The target is a DUF960 domain-containing protein from Neobacillus.

Target sequence: MFEKEKNRFVTRSVDSEVPIEIQVLIWDFIDELKEKRQSEMDYLQVFQLTIQDGVQVIINTQEEPLKEDCIKVTVPKNKMLSTRIWVMDDGNYSTMLFPSDY

Starting nanobody, numbered sequentially along the chain: QVQLVESGGGLVQAGGSLRLSCAASGRIFSTYNMGWFRQAPGKEREFVAAIHKLFDITYYADSVKGRFTISRDNAKNTVYLQMNSLKPEDTAVYYCAAGKGFILASSVSSAAYWGQGTQVTVSS

In silico complex, binder last:
Amino acid sequence: MFEKEKNRFVTRSVDSEVPIEIQVLIWDFIDELKEKRQSEMDYLQVFQLTIQDGVQVIINTQEEPLKEDCIKVTVPKNKMLSTRIWVMDDGNYSTMLFPSDY
Amino acid sequence: QVQLVESGGGLVQAGGSLRLSCAASGRIFSTYNMGWFRQAPGKEREFVAAIHKLFDITYYADSVKGRFTISRDNAKNTVYLQMNSLKPEDTAVYYCAAGKGFILASSVSSAAYWGQGTQVTVSS
């Protein structure tokens, strides 16, 4: 689930609106979540992005089983985002998308 | 073979500053994210800071945020840890690490390579 590189896509909306730094960060976060959660990784990963005190905060959640993890990172100020992003795995491919892209 | 070499440790008074360096081979430096961990006597090794291999993305443990700054010099294959406003609780052996992760502030097991460590002692 959520296999690297050849099986990872972003929607056109995400590619145009989300800086590459944030896209890479979300994929890196997925990689570490896979290692931590193992077989308990859910097919839908929800990322709530907020900007707090000049840092990028990203809260990840999944529903089954219910899990939450949070990271705080420093990226260039002009690259920070406040938005919601999904990453969905369909068995073969993983896609990063806005909820409105679904 | 020694692949990561730390330097810059020492004794400093509380409130002082130190700058640690970690020299890496070019292959390690271009392949992995770089980070710093520390271990105080009788405690588990803990994450301090990391920097992404390609992008200007940095990560800090809450205990050092605002006081420590990680940076890199690609021409020298070197990562730095600038430590300001040092406290006695910062006393530890500081280890340079290279690995694929470091975002969840969590896993010593995420590191593929470790340096030998450099002692930092902060006196009150």
């Amino acid at each position: 689930m959520f296999e690297k590189e050849k099986n990872r896509f972003v929607t056109r909306s995400v590619d145009s609106e989300v800086p590459i730094e944030i896209q890479v960060l979300i994929w890196d976060f997925i990689d570490e979540l896979k290692e931590k959660r193992q077989s308990e990784m859910d097919y839908l990963q929800v990322f709530q992005l907020t900007i707090q005190d000049g840092v990028q905060v990203i809260i990840n959640t999944q529903e089954e089983p219910l899990k939450e993890d949070c990271i705080k990172v420093t990226v260039p100020k002009n690259k920070m985002l406040s938005t919601r992003i999904w990453v969905m795995d369909d068995g073969n491919y993983s896609t990063m998308l806005f909820p409105s892209d679904y | 073979q020694v692949q990561l070499v730390e330097s810059g440790g020492g004794l400093v008074q509380a409130g002082g500053s130190l700058r640690l360096s970690c020299a890496a081979s070019g292959r390690i430096f271009s392949t992995y994210n770089m980070g710093w961990f520390r271990q105080a006597p009788g405690k588990e090794r803990e994450f301090v800071a990391a920097i992404h291999k390609l992008f200007d993305i940095t990560y800090y443990a809450d205990s050092v945020k605002g006081r420590f700054t990680i940076s890199r010099d690609n021409a020298k294959n070197t990562v730095y840890l600038q430590m300001n406003s040092l406290k006695p609780e910062d006393t530890a052996v500081y280890y340079c690490a290279a690995g694929k992760g470091f975002i969840l502030a969590s896993s010593v097991s995420s590191a593929a390579y470790w340096g030998q460590g450099t002692q930092v002692t902060v006196s009150s």

Every structure and binding outcome here was computed, and none was measured.

## Design 1: T58H, G101N, F102Y

Together, T58H, G101N and F102Y yielded a binder predicted to grip the target far less firmly than the starting design. His58 in CDR2 and Tyr102 in CDR3 kept the hydrogen bonds to the target's Thr74 and Glu32, which use the binder's backbone. Asn101 rested against Glu32, which glycine had only grazed. Nearby, the binder's Ile103 gained target Phe29 while Leu104 lost Leu33, shifts too modest to explain the drop.

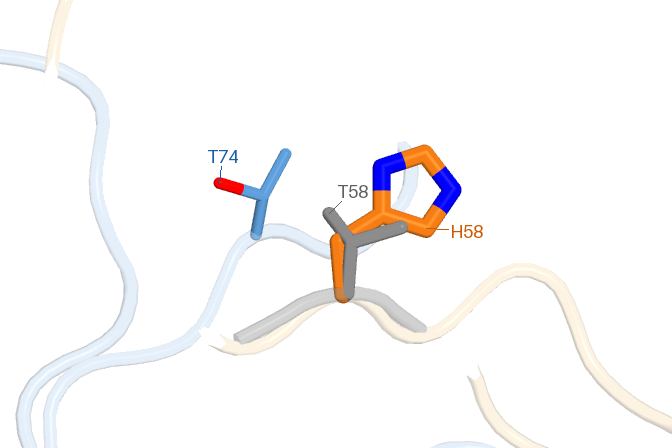
T58H beside target Thr74, with the old side chain in gray, the new one in orange and target residues in blue. These views use one predicted model apiece and draw its polar contacts as dashes; the text counts only contacts that most of the models share.

## Design 2: I57G, I103V

Engineered into the incumbent, still the starting design, I57G and I103V greatly loosened predicted binding. No reliable pose emerged. Ile57 had lain against the target's Glu21 and Val75, and Ile103 against Asp28, Glu32 and Ile71. Trimming both probably removed too much nonpolar surface.

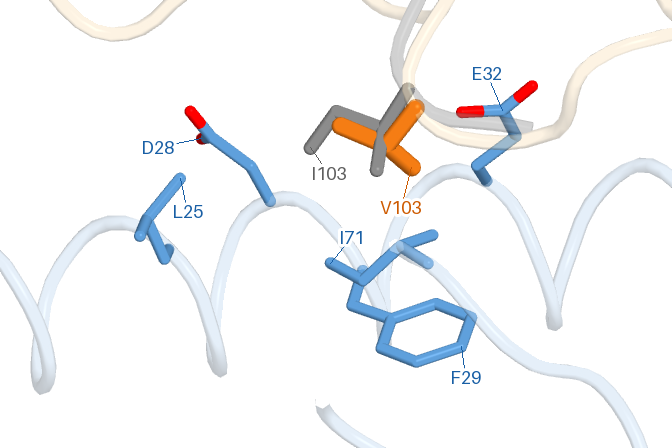
I103V with target Leu25, Asp28, Phe29, Glu32 and Ile71.

## Design 3: K53R, G101S, I103T

The K53R, G101S and I103T variant was predicted to bind less strongly. Ser101 added a hydrogen bond to the target's Glu32, while Arg53 in CDR2, like the lysine before it, found no lasting partner. Thr103 kept its backbone bond and touched target Ile71, but no longer packed against Asp28 or Glu32. That lost packing may have outweighed the new bond.

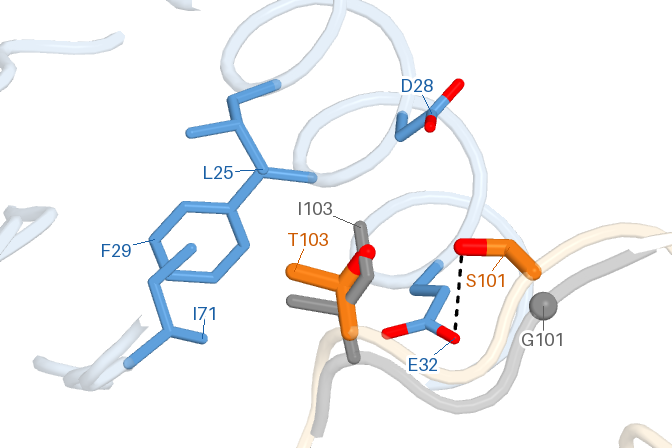
I103T and G101S with target Asp28, Glu32 and Ile71.

## Design 4: G101R

G101R weakened predicted binding. The arginine lay along the target's Glu32 and formed a salt bridge with Glu35, a natural match for this acidic helix. However, the binder's Leu104 came away from target Leu33 and Asp69. An exposed salt bridge competes with water, and this one apparently did not repay the disturbance.

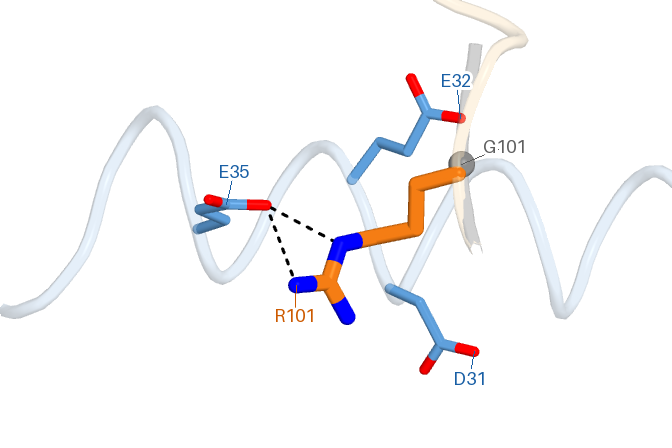
G101R with target Asp31, Glu32 and Glu35.

## Design 5: Y59V

Here's the deal with Y59V: it was predicted to bind better. In CDR2, Tyr59 had touched the target's Leu25 and Val73, and valine kept only Val73. The binder's Ile57 and Ile103 now reached Leu25, and Ile103 also met Phe29, although Leu104 lost Asp69. Removing the ring seems to have let neighbors settle onto the hydrophobic patch. This design became the incumbent.

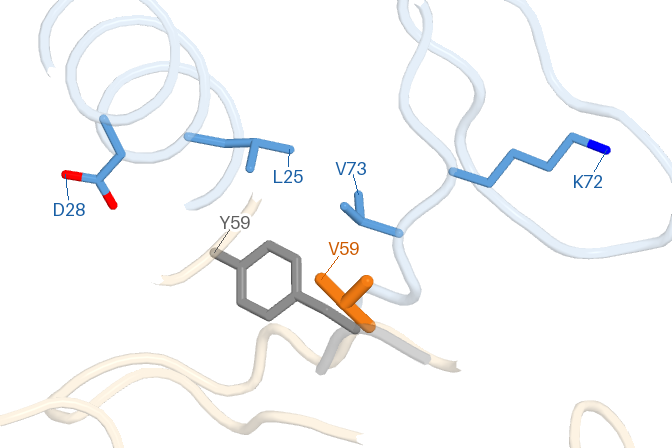
Y59V with target Leu25 and Val73.

## Design 6: G101R, S109E

G101R with S109E produced a binder expected to hold the target less firmly than the incumbent. Arg101 again lay on target Glu32 and paired with Glu35, while CDR3 position 109 stayed off the interface. The target's Leu25 traded the binder's Ile57 for Phe102. Once more, reaching Glu35 came with reshuffled packing and no net benefit.

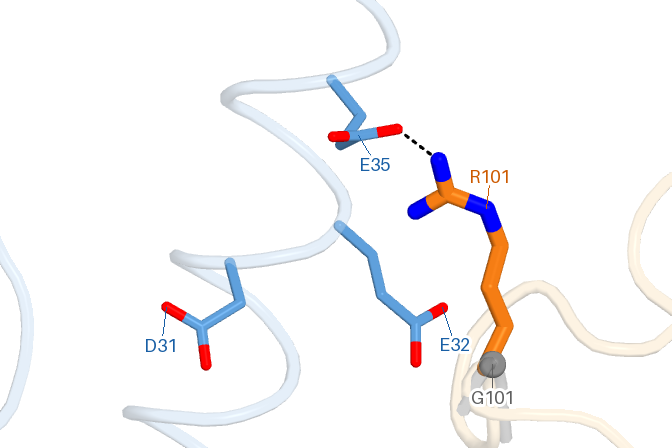
G101R with target Asp31, Glu32 and Glu35.

## Design 7: V59E, I103V, S107N

Introducing V59E, I103V and S107N sharply loosened modelled binding. Glu59 still touched target Val73, but put a charge beside a nonpolar patch. Val103 lost isoleucine's reach to the target's Leu25, Asp28 and Phe29. Asn107 in CDR3 gave up serine's hydrogen bond and packing with Glu32. Any of these could have contributed.

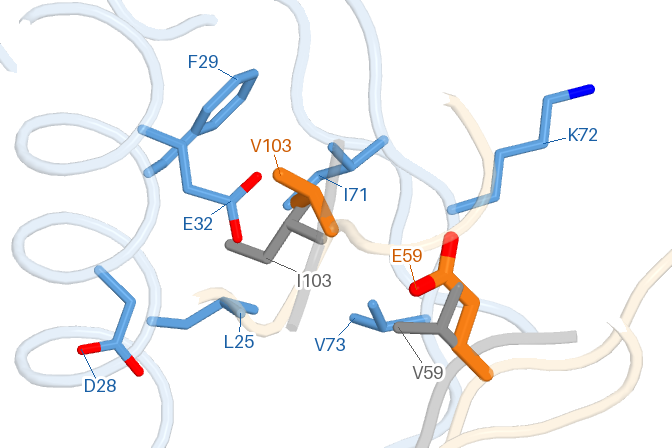
I103V and V59E with target Leu25, Phe29, Ile71 and Val73.

## Design 8: K53R, G101R, L104F

The K53R, G101R and L104F variant was expected to bind more strongly. Arg53 formed a salt bridge with the target's Asp28, and Arg101 formed one with Glu32. Leu104 had touched target Phe29, Glu32 and Leu33, whereas the broader phenylalanine covered Leu25, Asp28, Phe29, Glu32 and Ile71.

The binder's positions 102 and 104 lost their backbone bonds to Glu32, and Ile103 left Leu25 and Asp28. Both arginines had appeared in designs predicted to be weaker, so their value may depend on this rearranged interface. All three changes were carried forward.

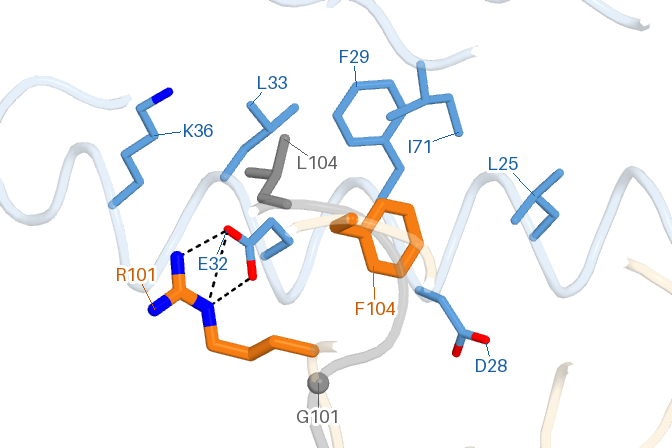
L104F and G101R with target Leu25, Phe29, Glu32 and Ile71.

## Design 9: K100R, F104L, S106R

K100R, F104L and S106R, all in CDR3, greatly weakened predicted binding. Leucine kept most of the ring's contacts but missed target Leu25. Arg100 stayed out of contact, and Arg101 added a salt bridge to target Glu35. Arg106 brushed the target's Lys72, bringing like charges close. That repulsion or the smaller side chain at 104 may have been responsible.

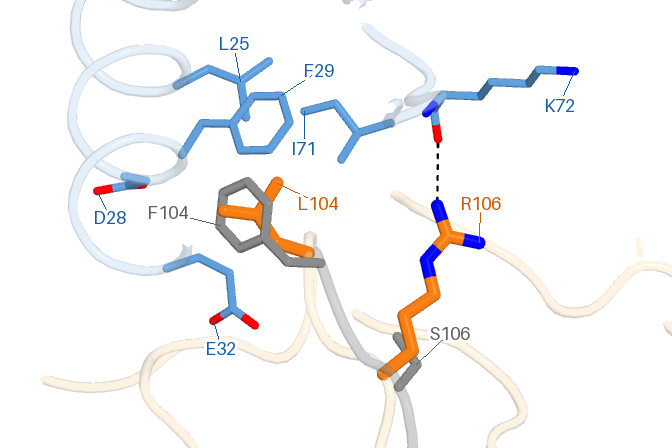
F104L and S106R with target Leu25, Phe29, Ile71 and Lys72.

## Design 10: A105G, V108T

The verdict on A105G with V108T was worse predicted binding. Neither CDR3 position touched the target consistently before or after, so contacts do not explain the result. Glycine allows more backbone freedom, which might have made the loop costlier to hold in place.

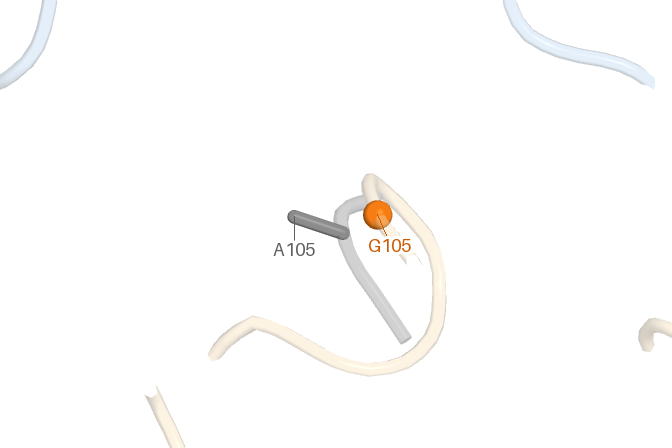
A105G, with no target residue close enough to draw.

## Design 11: F55L, R101A, F104I

F55L, R101A and F104I gave a binder modelled to grip far less firmly than the incumbent. Leu55 in CDR2 kept the target's Glu21 and Val24 but lost Ile20, and Ile104 fell short of Leu25. Ala101 touched target Glu32 without a charge to pair with it, and the binder's Arg53 lost its bridge to Asp28. Packing and charge pairing thus suffered together.

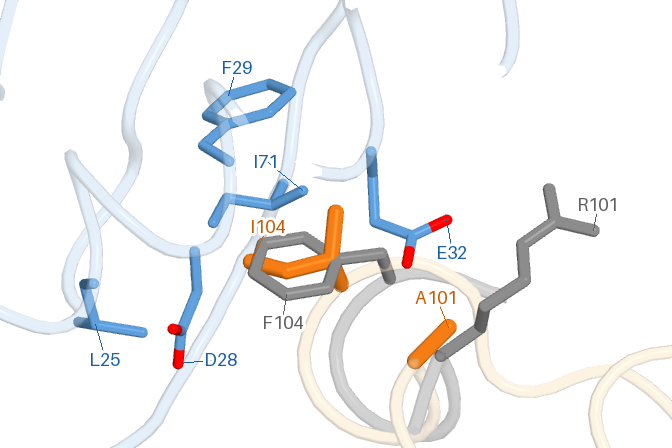
F104I and R101A with target Leu25, Phe29, Glu32 and Ile71.

## Design 12: V108T

On its own, V108T roughly preserved predicted binding. Threonine is a polar counterpart of valine, similar in shape, and neither made lasting contact with the target. This pointed toward A105G, alone or in combination, as the liability in design 10. The incumbent stayed.

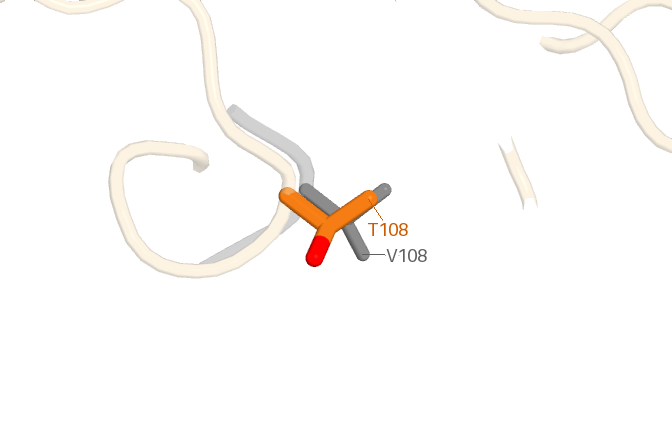
V108T, with no target residue near enough to show.

## Design 13: F55L, I57V, F104Y

The F55L, I57V and F104Y variant was predicted to bind much less strongly. Leu55 again lost target Ile20, and the shorter Val57 lost Glu21 and Val75. Tyr104 kept the ring's packing and added a hydrogen bond to target Asp28. Meanwhile, Arg53 lost its bridge to that same aspartate, and Arg101 gained one to Glu35. The new polar contacts apparently could not offset the thinner CDR2 interface.

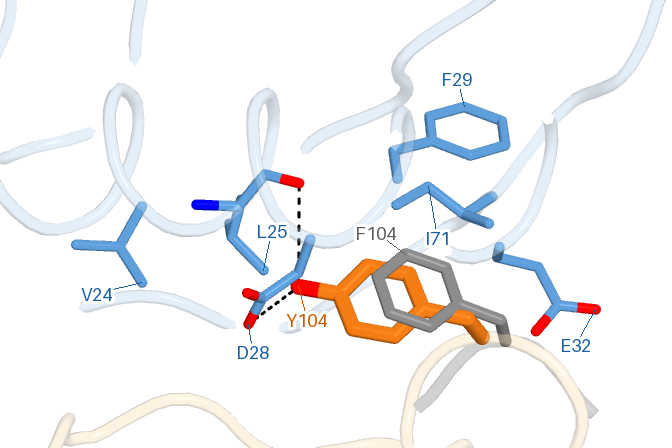
F104Y with target Leu25, Asp28, Phe29, Glu32 and Ile71.

## Design 14: R53H

R53H weakened computed binding. Arginine had formed a salt bridge with the target's Asp28, while histidine, shorter and mostly uncharged at neutral pH, made no stable contact. As a lone change, this was good evidence that the bridge mattered in the incumbent.

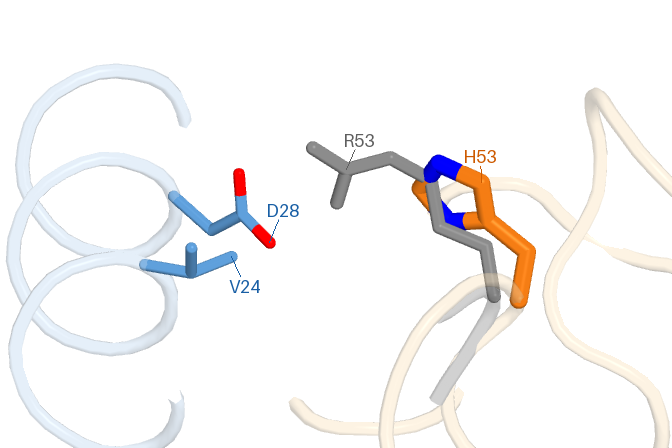
R53H with target Val24 and Asp28.

## Design 15: R53H, I57H, R101Y

As for R53H, I57H and R101Y, the variant was predicted to bind far worse. It had no trustworthy pose, so its contacts are unknown. The changes removed the arginines that had paired with the target's Asp28 and Glu32. They also put a polar ring where Ile57 had nestled among target Glu21, Leu25, Val73 and Val75, probably a poor match for that largely nonpolar site.

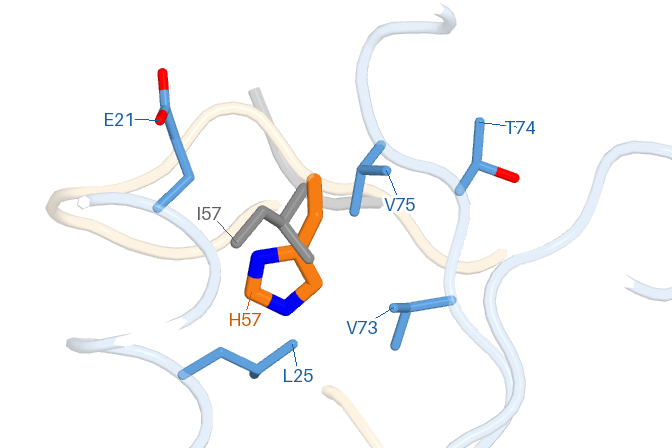
I57H, laid onto the earlier design's pose, with target Glu21, Leu25, Val73 and Val75.

## Design 16: G99L, A105G

G99L and A105G yielded a binder predicted to grip more firmly than the incumbent. Neither CDR3 position made steady contact, yet the interface shifted. The binder's Val59 reached target Ile71, and Phe102 met Leu25 and regained its backbone bond to Glu32. Ile57 and Phe104 left Leu25, and Arg101 lost its salt bridge to Glu32.

The pair may have reshaped the loop. A105G had been part of a design predicted to be weaker, which hints at a role for Leu99, but neither change was tested alone. Both were kept.

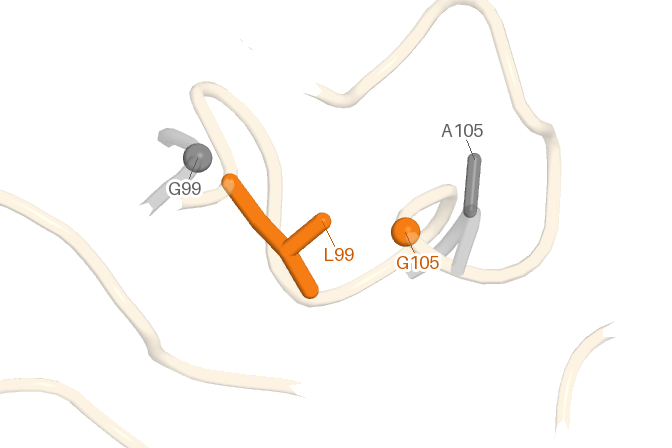
A105G and G99L, with no target residue close enough to draw.

## Design 17: H52I, F55R, I103K

Built into the incumbent, H52I, F55R and I103K severely loosened predicted binding. No dependable pose was found. Isoleucine could not reproduce the hydrogen bond from His52 in CDR2 to target Asp28. The other changes put charges where Phe55 had covered the target's Ile20 and Val24, and Ile103 its Leu25, Phe29 and Ile71. Burying charge there is likely costly, even with acidic residues nearby.

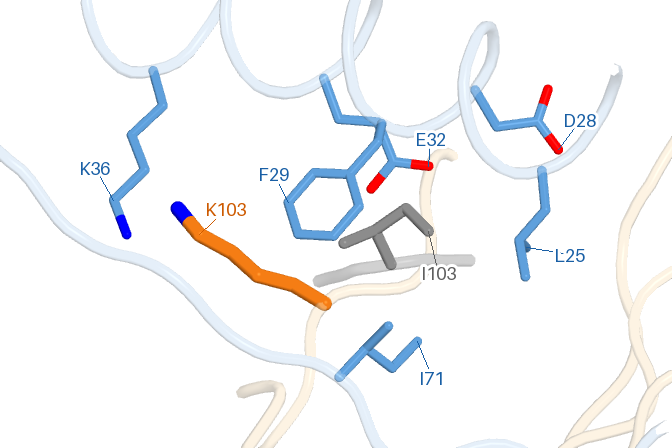
I103K, laid onto the earlier design's pose, with target Leu25, Asp28, Phe29, Glu32 and Ile71.

## What this target wants

Design 16 was the best overall, carrying K53R, Y59V, G99L, G101R, L104F and A105G. It had a confidently modelled interface and was predicted to bind far better than the starting design.

Final sequence: QVQLVESGGGLVQAGGSLRLSCAASGRIFSTYNMGWFRQAPGKEREFVAAIHRLFDITVYADSVKGRFTISRDNAKNTVYLQMNSLKPEDTAVYYCAALKRFIFGSSVSSAAYWGQGTQVTVSS

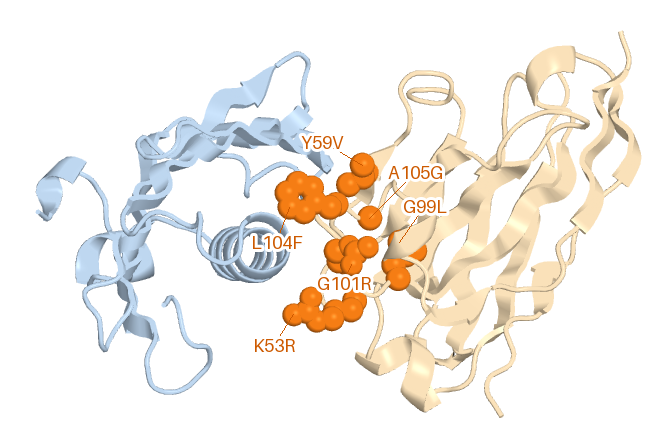
The final complex, with the target in pale blue, the binder in pale orange and side chains that differ from the start as orange spheres.

The predictions favor hydrophobic coverage of the target's helix and neighboring strand. That means the binder's Phe55 over Ile20 and Val24, Ile57 against Val73 and Val75, a compact valine at 59, and Ile103 across Leu25, Phe29 and Ile71. Phenylalanines flank Ile103, with Phe102 on Leu25 and Ile71, and Phe104 ending up by Leu33, Lys36 and Asp69.

They also favor specific polar partners. The target's Asp28 takes a hydrogen bond from His52 and a salt bridge from Arg53. Its Glu32 bonds to the binder's backbone at 102 to 104 and packs against Arg101, while its Thr74 pairs backbone to backbone with Thr58. Away from the interface, Leu99 and Gly105 were favored as a pair.

The predictions argue against shrinking or charging the side chains at 55, 57 and 103, although those changes were only tried in combinations. They also discourage chasing extra polar contacts at the expense of packing: every design that gained a salt bridge to target Glu35 was predicted to bind worse than its incumbent.